Engineer: Which surface of the target does this minibinder cover? The target is an SMI1/KNR4 family protein from Comamonadaceae.

Its sequence is: MPFDVDDRFIDAAESDLQTRFPSTYRAAMRKRNGGAVSTPDDDWEIHPVADSSDRKRLARTLSSVVSETLVARDWPGFPQGAVAIANNGAGDLLVFMPKGEDLGAEVFAWRHDSQELDQIAADFSALS

The 77-residue starting binder is: SLKLSRLKIARKIADKEKPTTEDGKKKKEAIEKGIKKTKELMDKGNEDGGLENLIKAHNLMNKVRTLLYKLKAEARQ

This is the structural model for those sequences.
Amino acid sequence: MPFDVDDRFIDAAESDLQTRFPSTYRAAMRKRNGGAVSTPDDDWEIHPVADSSDRKRLARTLSSVVSETLVARDWPGFPQGAVAIANNGAGDLLVFMPKGEDLGAEVFAWRHDSQELDQIAADFSALS
Amino acid sequence: SLKLSRLKIARKIADKEKPTTEDGKKKKEAIEKGIKKTKELMDKGNEDGGLENLIKAHNLMNKVRTLLYKLKAEARQ
């Protein structure tokens, strides 16, 4: 069961990624920092926002949205400016794509084998 | 708990790759060694409660995943 997360850690993640998260994503992560969602084609593990407020939270949030995004930037074909918010454990990612200085609210699935990028939701709140 | 499933999937993907170049063979060997070492570090971290070994496992798994996806990309060429 994921914990909540303080806004200051979400602010830190935005600073580390030099962008701004969509408001529906921030609202959802504040209440439930991680967890899983299902789509018709797949199950997805949500990358948490790193939370260093205590040892237990730090250990549970090591595979953070920041960490996973920075790692994925080294992967072949990972879209420039994308932020990786979830994975299916097989190399595929859910991402937000850049829109100006911020991130667009749309959620895309990036398939590492085919390099396909397909919109699967209008925003994070549509994932359930 | 979710890290164990990632190791199993990484091993399954790595087993399917049959590189023919020396560079690809070296990558596959490094991936296999990295998976084994990652599991050892996870076990130590869970056993002794130390955050240090869990951080090392996390970092090594990231390197392994990057090598794995590079190896897969080379195979498609």

Analyst: It covers mostly helices and loops, where the target's nonpolar Leu62, Val71, Trp75 and Pro76 lie among acidic residues such as Glu68 and Asp113. The binder's third helix makes most of the contact, with help from its first. The structures are models, and every binding outcome is computed from them rather than measured.

Engineer: What does L51E, in the binder's third helix, do?

Analyst: It ranks worse than the starting design. The binder's Leu51 rests against the target's Leu58 and Ala59, and with glutamate there is no reliable placement of the binder. A charge probably suits this nonpolar patch poorly.

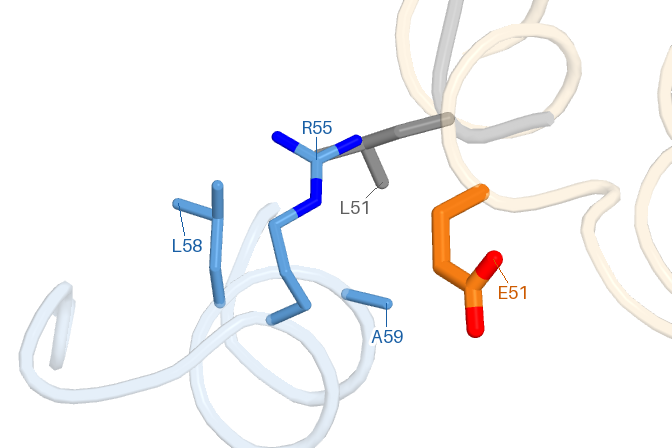
L51E, with the old side chain in gray, the new one in orange, and target residues Arg55, Leu58 and Ala59 in blue. Only one of the repeated predictions is pictured each time, with dashes for its possible hydrogen bonds; the discussion ignores those that don't recur across predictions.

Engineer: And Y69N, farther along that helix?

Analyst: That is a predicted loss, so the starting design remains the current lead. The binder's Tyr69 lies against the target's Trp75, Gly91 and His112, and hydrogen-bonds to the Gly91 backbone. How the variant sits is uncertain, but asparagine plausibly offers too little surface to stand in for a ring.

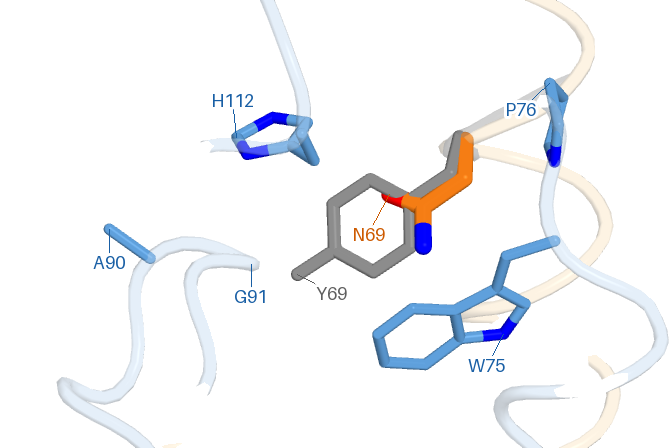
Y69N laid onto the earlier design's pose, near target residues Trp75, Gly91 and His112.

Engineer: How does K72L fare, toward the end of the same helix?

Analyst: It brings a large predicted gain and becomes the current lead. The binder's Lys72 touches and hydrogen-bonds to the target's His112 and forms a salt bridge with Asp113. Leucine trades these for nonpolar contact with the target's Pro76.

Nearby, the binder's Arg65 moves from the target's Trp75 to Val71, while the binder's Tyr69 stops resting against the target's Gly91 and His112 and meets Val71 and Asp74. Covering nonpolar surface may be worth more here than a salt bridge that competes with water, though the rearrangement could also contribute.

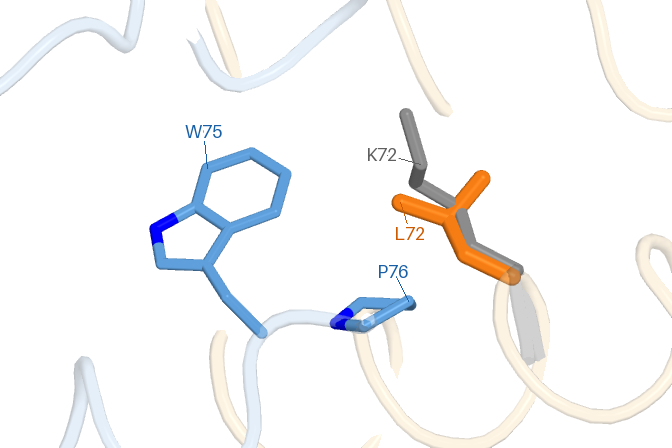
K72L, with the old binder laid onto the new pose, beside target residues Trp75 and Pro76.

Engineer: With Leu72 in place, what does I55P do?

Analyst: Predicted binding is much weaker. The binder's Ile55, in the third helix, sits against the target's Leu62, and the proline variant has no dependable pose. Proline lacks the backbone hydrogen that a helix uses for hydrogen bonding, so it may distort the main binding helix as well as disturb that contact.

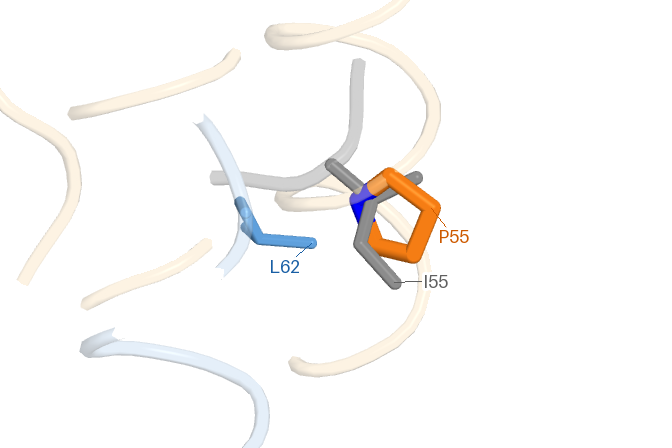
I55P beside target residue Leu62.

Engineer: What about R6H, in the first helix?

Analyst: The ranking is essentially unchanged, and the replacement is not kept. In the current lead, the binder's Arg6 has a salt bridge with the target's Glu68 and a hydrogen bond to Ser63. Histidine hydrogen-bonds to Glu68 instead, and the binder's Leu2 picks up contact with the target's Ser63. That salt bridge appears dispensable.

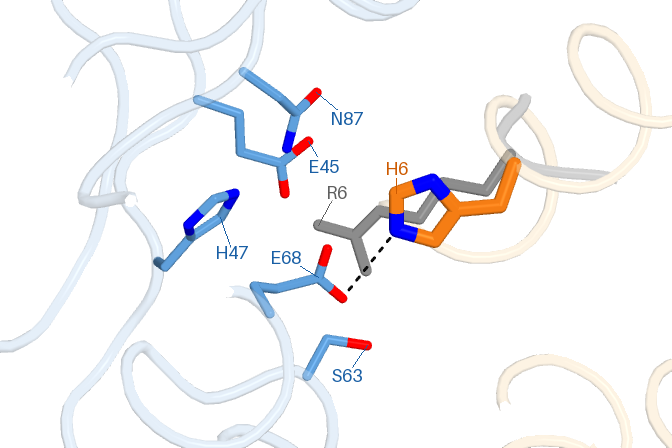
R6H near target residues Glu45, Ser63 and Glu68.

Engineer: And S1T, at the start of the chain?

Analyst: The predicted effect is neutral, so serine stays. Neither residue holds a consistent contact with the target from this loop. Threonine keeps the hydroxyl and adds only a methyl group, which presumably has little to act on.

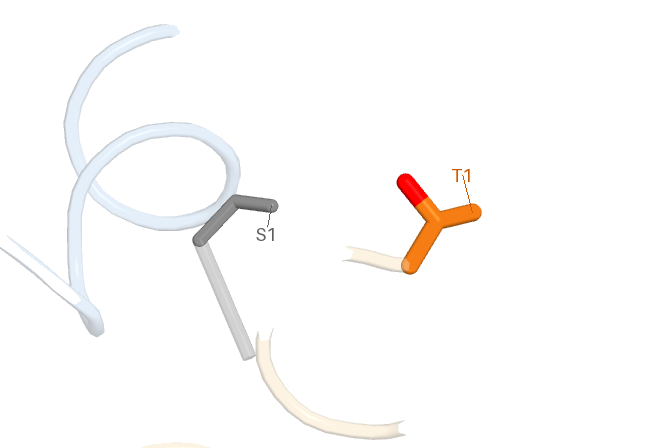
S1T, with the old binder laid onto the new pose and no target residue close enough to draw.

Engineer: What happens with the pair R6Q/Y69H?

Analyst: The variant ranks better, and both replacements join Leu72 in the current lead. The binder's Gln6 gives up the arginine's contacts with the target's Ser63 and Glu68. Where the binder's Tyr69 meets the target's Val71, Asp74 and Trp75, His69 nestles among Trp75, Gly91, Trp110 and His112.

The whole pose shifts too. The binder's His58 gains contact and a hydrogen bond with the target's Ser63, and its Arg65 returns from the target's Val71 to Trp75. The binder's Asn62 loses a hydrogen bond to the target's Ser67, and its Leu72 leaves the target's Pro76. A compact ring may fit well among those aromatic side chains, but neither replacement appears alone, so the credit cannot be assigned.

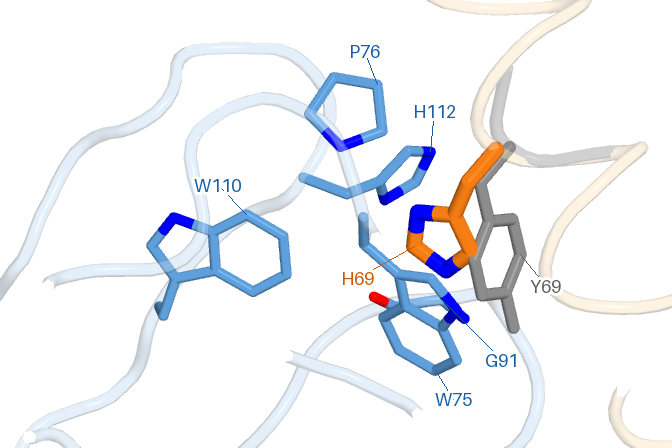
Y69H, with the old binder laid onto the new pose, among target residues Trp75, Gly91, Trp110 and His112.

Engineer: How does I55Y/A73I compare, with both in the third helix?

Analyst: It is strongly disfavored by the calculation. The binder's Ile55 touches the target's Leu62, and its Ala73 touches the target's Pro76. Both replacements add bulk where the surfaces already meet, so crowding is a reasonable guess. The variant cannot be placed with confidence, and either change could be responsible.

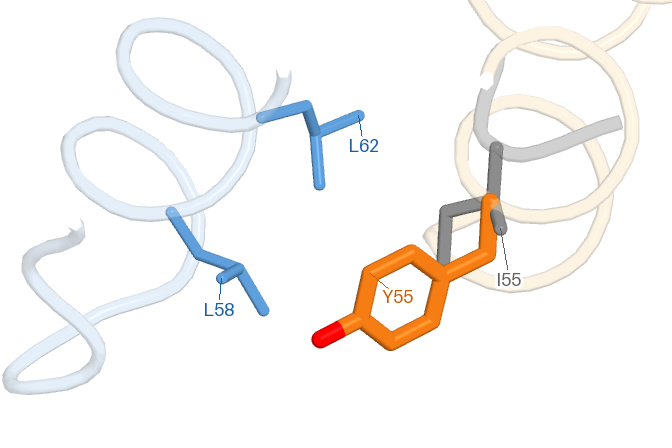
I55Y beside target residues Leu58 and Leu62.

Engineer: What comes of L68I, in the same helix?

Analyst: The predicted effect is negative. Neither side chain keeps a contact with the target. Elsewhere, the binder's Lys3 loses its salt bridge with the target's Glu45, while its Leu51 gains contact with the target's Leu58. Isoleucine branches close to the backbone and might alter the binder's own packing, but the contacts give no clear cause.

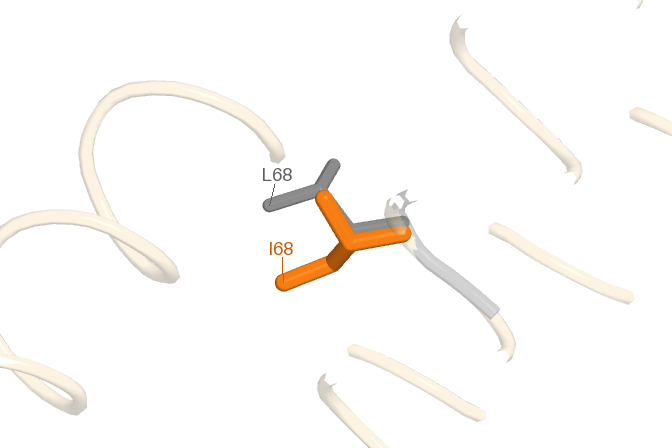
L68I, with no target residue near enough to be shown.

Engineer: And L51F/H69Y?

Analyst: This pair ranks far worse than the current lead, in which the binder's Leu51 rests on the target's Arg55 and Ala59, and its His69 sits among the target's Trp75, Gly91, Trp110 and His112. No trustworthy pose emerges for the variant. Both new side chains are larger and might fit poorly, but tyrosine is accommodated in earlier designs, so it cannot simply be blamed.

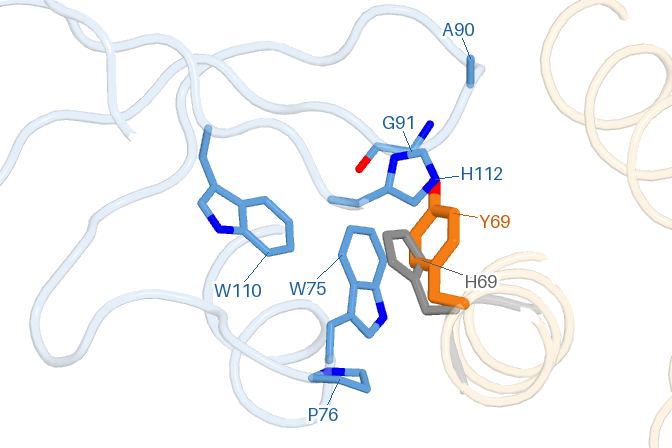
H69Y laid onto the earlier design's pose, near target residues Trp75, Gly91, Trp110 and His112.

Engineer: What does R65N do, in the middle of the third helix?

Analyst: It gives a large predicted loss. The binder's Arg65 does two jobs, forming a salt bridge with the target's Glu68 and lying against Trp75. Asparagine is neutral and much shorter, so it probably does neither, although the variant's placement is too uncertain to tell.

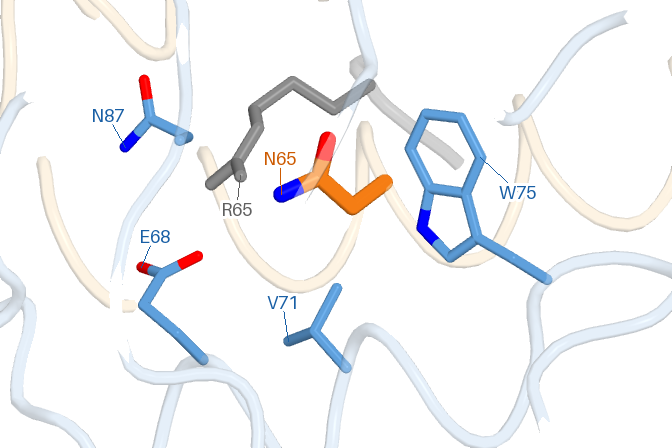
R65N near target residues Glu68, Val71 and Trp75.

Engineer: What about R65W at the same position?

Analyst: Predicted binding is weaker, and arginine stays. Tryptophan settles against the target's loop at Gly89, Ala90 and Gly91, without the arginine's contacts to Glu68 and Trp75. The new surface apparently does not make up for them. Together, the two variants suggest that this position benefits from both reach and positive charge.

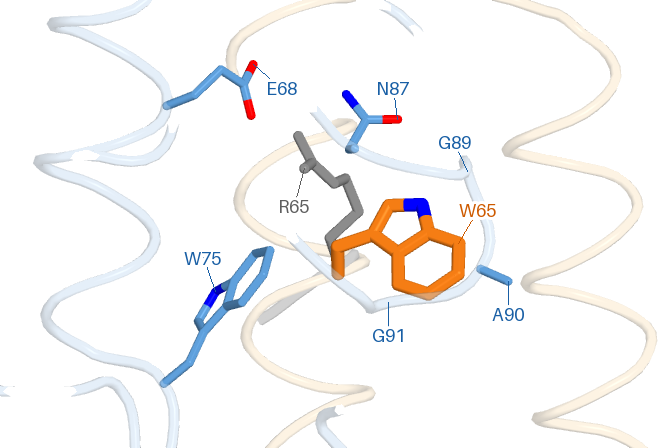
R65W with target residues Glu68, Trp75, Gly89, Ala90 and Gly91.

Engineer: Back in the first helix, how does L4D fare?

Analyst: It ranks far worse. Neither leucine nor aspartate has a lasting contact with the target here. The binder's Lys3 exchanges its salt bridge with the target's Glu45 for a hydrogen bond to Ser63. The binder's His58 loses its own hydrogen bond to that serine, and its Leu2 comes against the target's Glu45. The effect seems indirect: a charge in place of leucine may unsettle how the first helix sits within the binder.

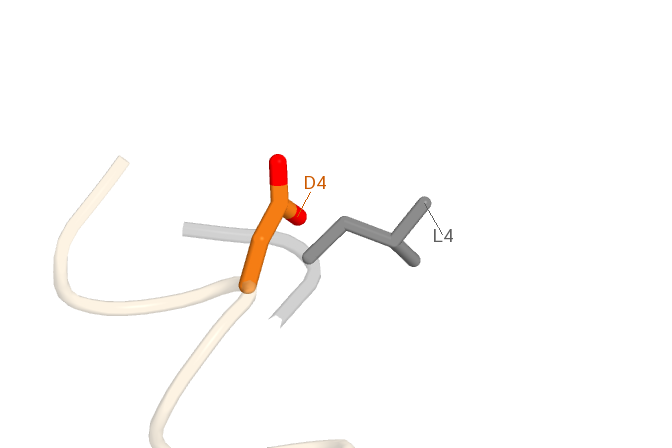
L4D, with no target residue within drawing range.

Engineer: And I9L, also in that helix?

Analyst: The calculation strongly disfavors it. The binder's Ile9 covers the target's Gly89 and Ala90, whereas leucine touches only Ala90. The binder's Lys3 again moves from the target's Glu45 to Ser63, its His58 loses the hydrogen bond to that serine, and its His69 parts from the target's Trp110. A new salt bridge joins the binder's Glu52 to the target's Arg55.

Leucine and isoleucine are the same size and similarly nonpolar, so shape is the likely issue. A loop of glycine and alanine has almost no side chain to adjust around a different branching pattern.

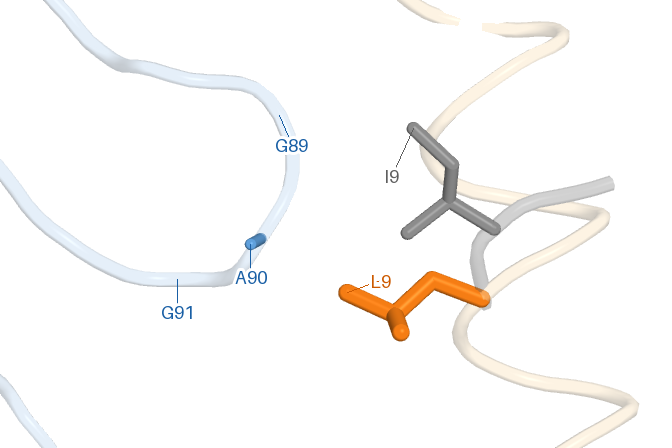
I9L against target residues Gly89, Ala90 and Gly91.

Engineer: What is the effect of S1Y?

Analyst: It is a predicted loss. In the current lead, the binder's Ser1 only grazes the target's Arg60 and Ser63. Tyrosine lies against Arg60 and makes a backbone hydrogen bond to Ser63. These contacts do not explain the result, and they show that touching more of the target need not improve a ranking.

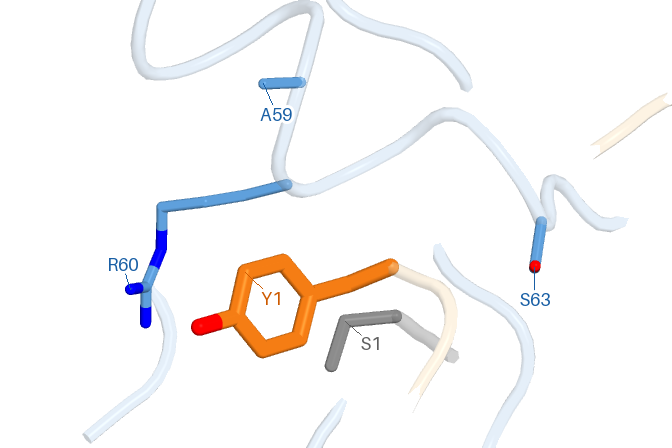
S1Y near target residues Ala59, Arg60 and Ser63.

Engineer: How about H58A, in the third helix?

Analyst: Predicted binding is far weaker. The binder's His58 rests on the target's Leu62 and Ser63 and hydrogen-bonds to Ser63, Ser67 and the Leu62 backbone. Alanine keeps none of this, although the binder's Leu51 gains contact with the target's Leu58. Histidine probably suits this partly polar patch because one ring supplies both a flat surface and hydrogen-bonding nitrogens.

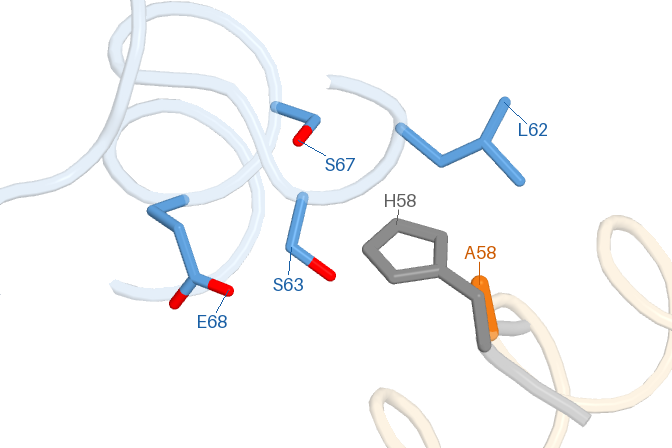
H58A with target residues Leu62, Ser63 and Ser67.

Engineer: What does I55V do?

Analyst: It ranks about the same, and the current lead keeps isoleucine. Valine still reaches the target's Leu62 despite having one carbon fewer. Set beside the proline and tyrosine variants, this suggests that a modest, branched nonpolar side chain on an intact helix is enough here.

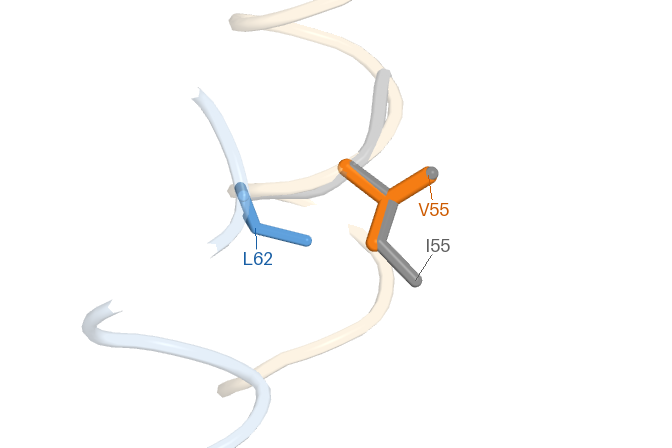
I55V next to target residue Leu62.

Engineer: And M61W, in the same helix?

Analyst: The calculation favors it, and it becomes the current lead. Neither methionine nor tryptophan makes sustained contact with the target. The one new contact is elsewhere, a backbone hydrogen bond from the binder's Ser1 to the target's Glu45. The larger side chain might adjust the packing between the binder's helices, but the contacts do not establish why it helps.

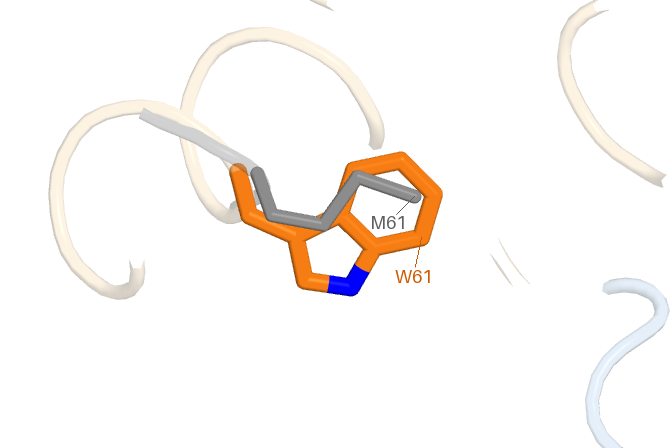
M61W, with no target residue close enough to appear.

Engineer: Which design is best overall?

Analyst: It is the one carrying R6Q/M61W/Y69H/K72L, which ranks far better than the start and has a confidently predicted interface. Of those four binder residues, only His69 holds a steady contact with the target in that model.

Its sequence is: SLKLSQLKIARKIADKEKPTTEDGKKKKEAIEKGIKKTKELMDKGNEDGGLENLIKAHNLWNKVRTLLHKLLAEARQ

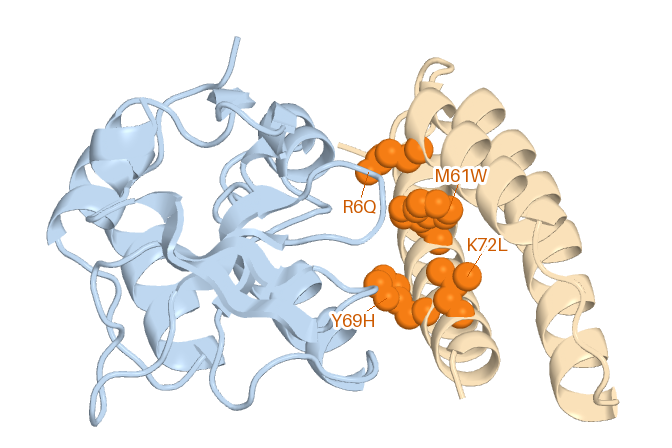
The whole final complex, with the target in pale blue, the binder in pale orange, and side chains that differ from the start as orange spheres.

Engineer: So what does this target want from a binder?

Analyst: The predictions favor an intact third helix with histidine at 58 against the target's Leu62 and Ser63, and arginine at 65 spanning the target's Glu68 and Trp75. At 69 they favor a ring near the target's Trp75, Trp110 and His112, with histidine ranking best when paired with glutamine at 6. Around these, they favor nonpolar side chains of particular shapes: leucine at 51 by the target's Ala59, isoleucine or valine at 55 on its Leu62, and isoleucine at 9 on its Ala90. Leucine is preferred to lysine at 72, and tryptophan to methionine at 61, possibly for indirect reasons.

They disfavor proline at 55, acidic residues at 4 and 51, alanine at 58, asparagine at 65 or 69, tryptophan at 65 and tyrosine at 1. Added bulk at 55 and 73 together, or at 51 and 69 together, also ranks poorly. Even exchanges between leucine and isoleucine, at 9 and 68, carry a predicted cost.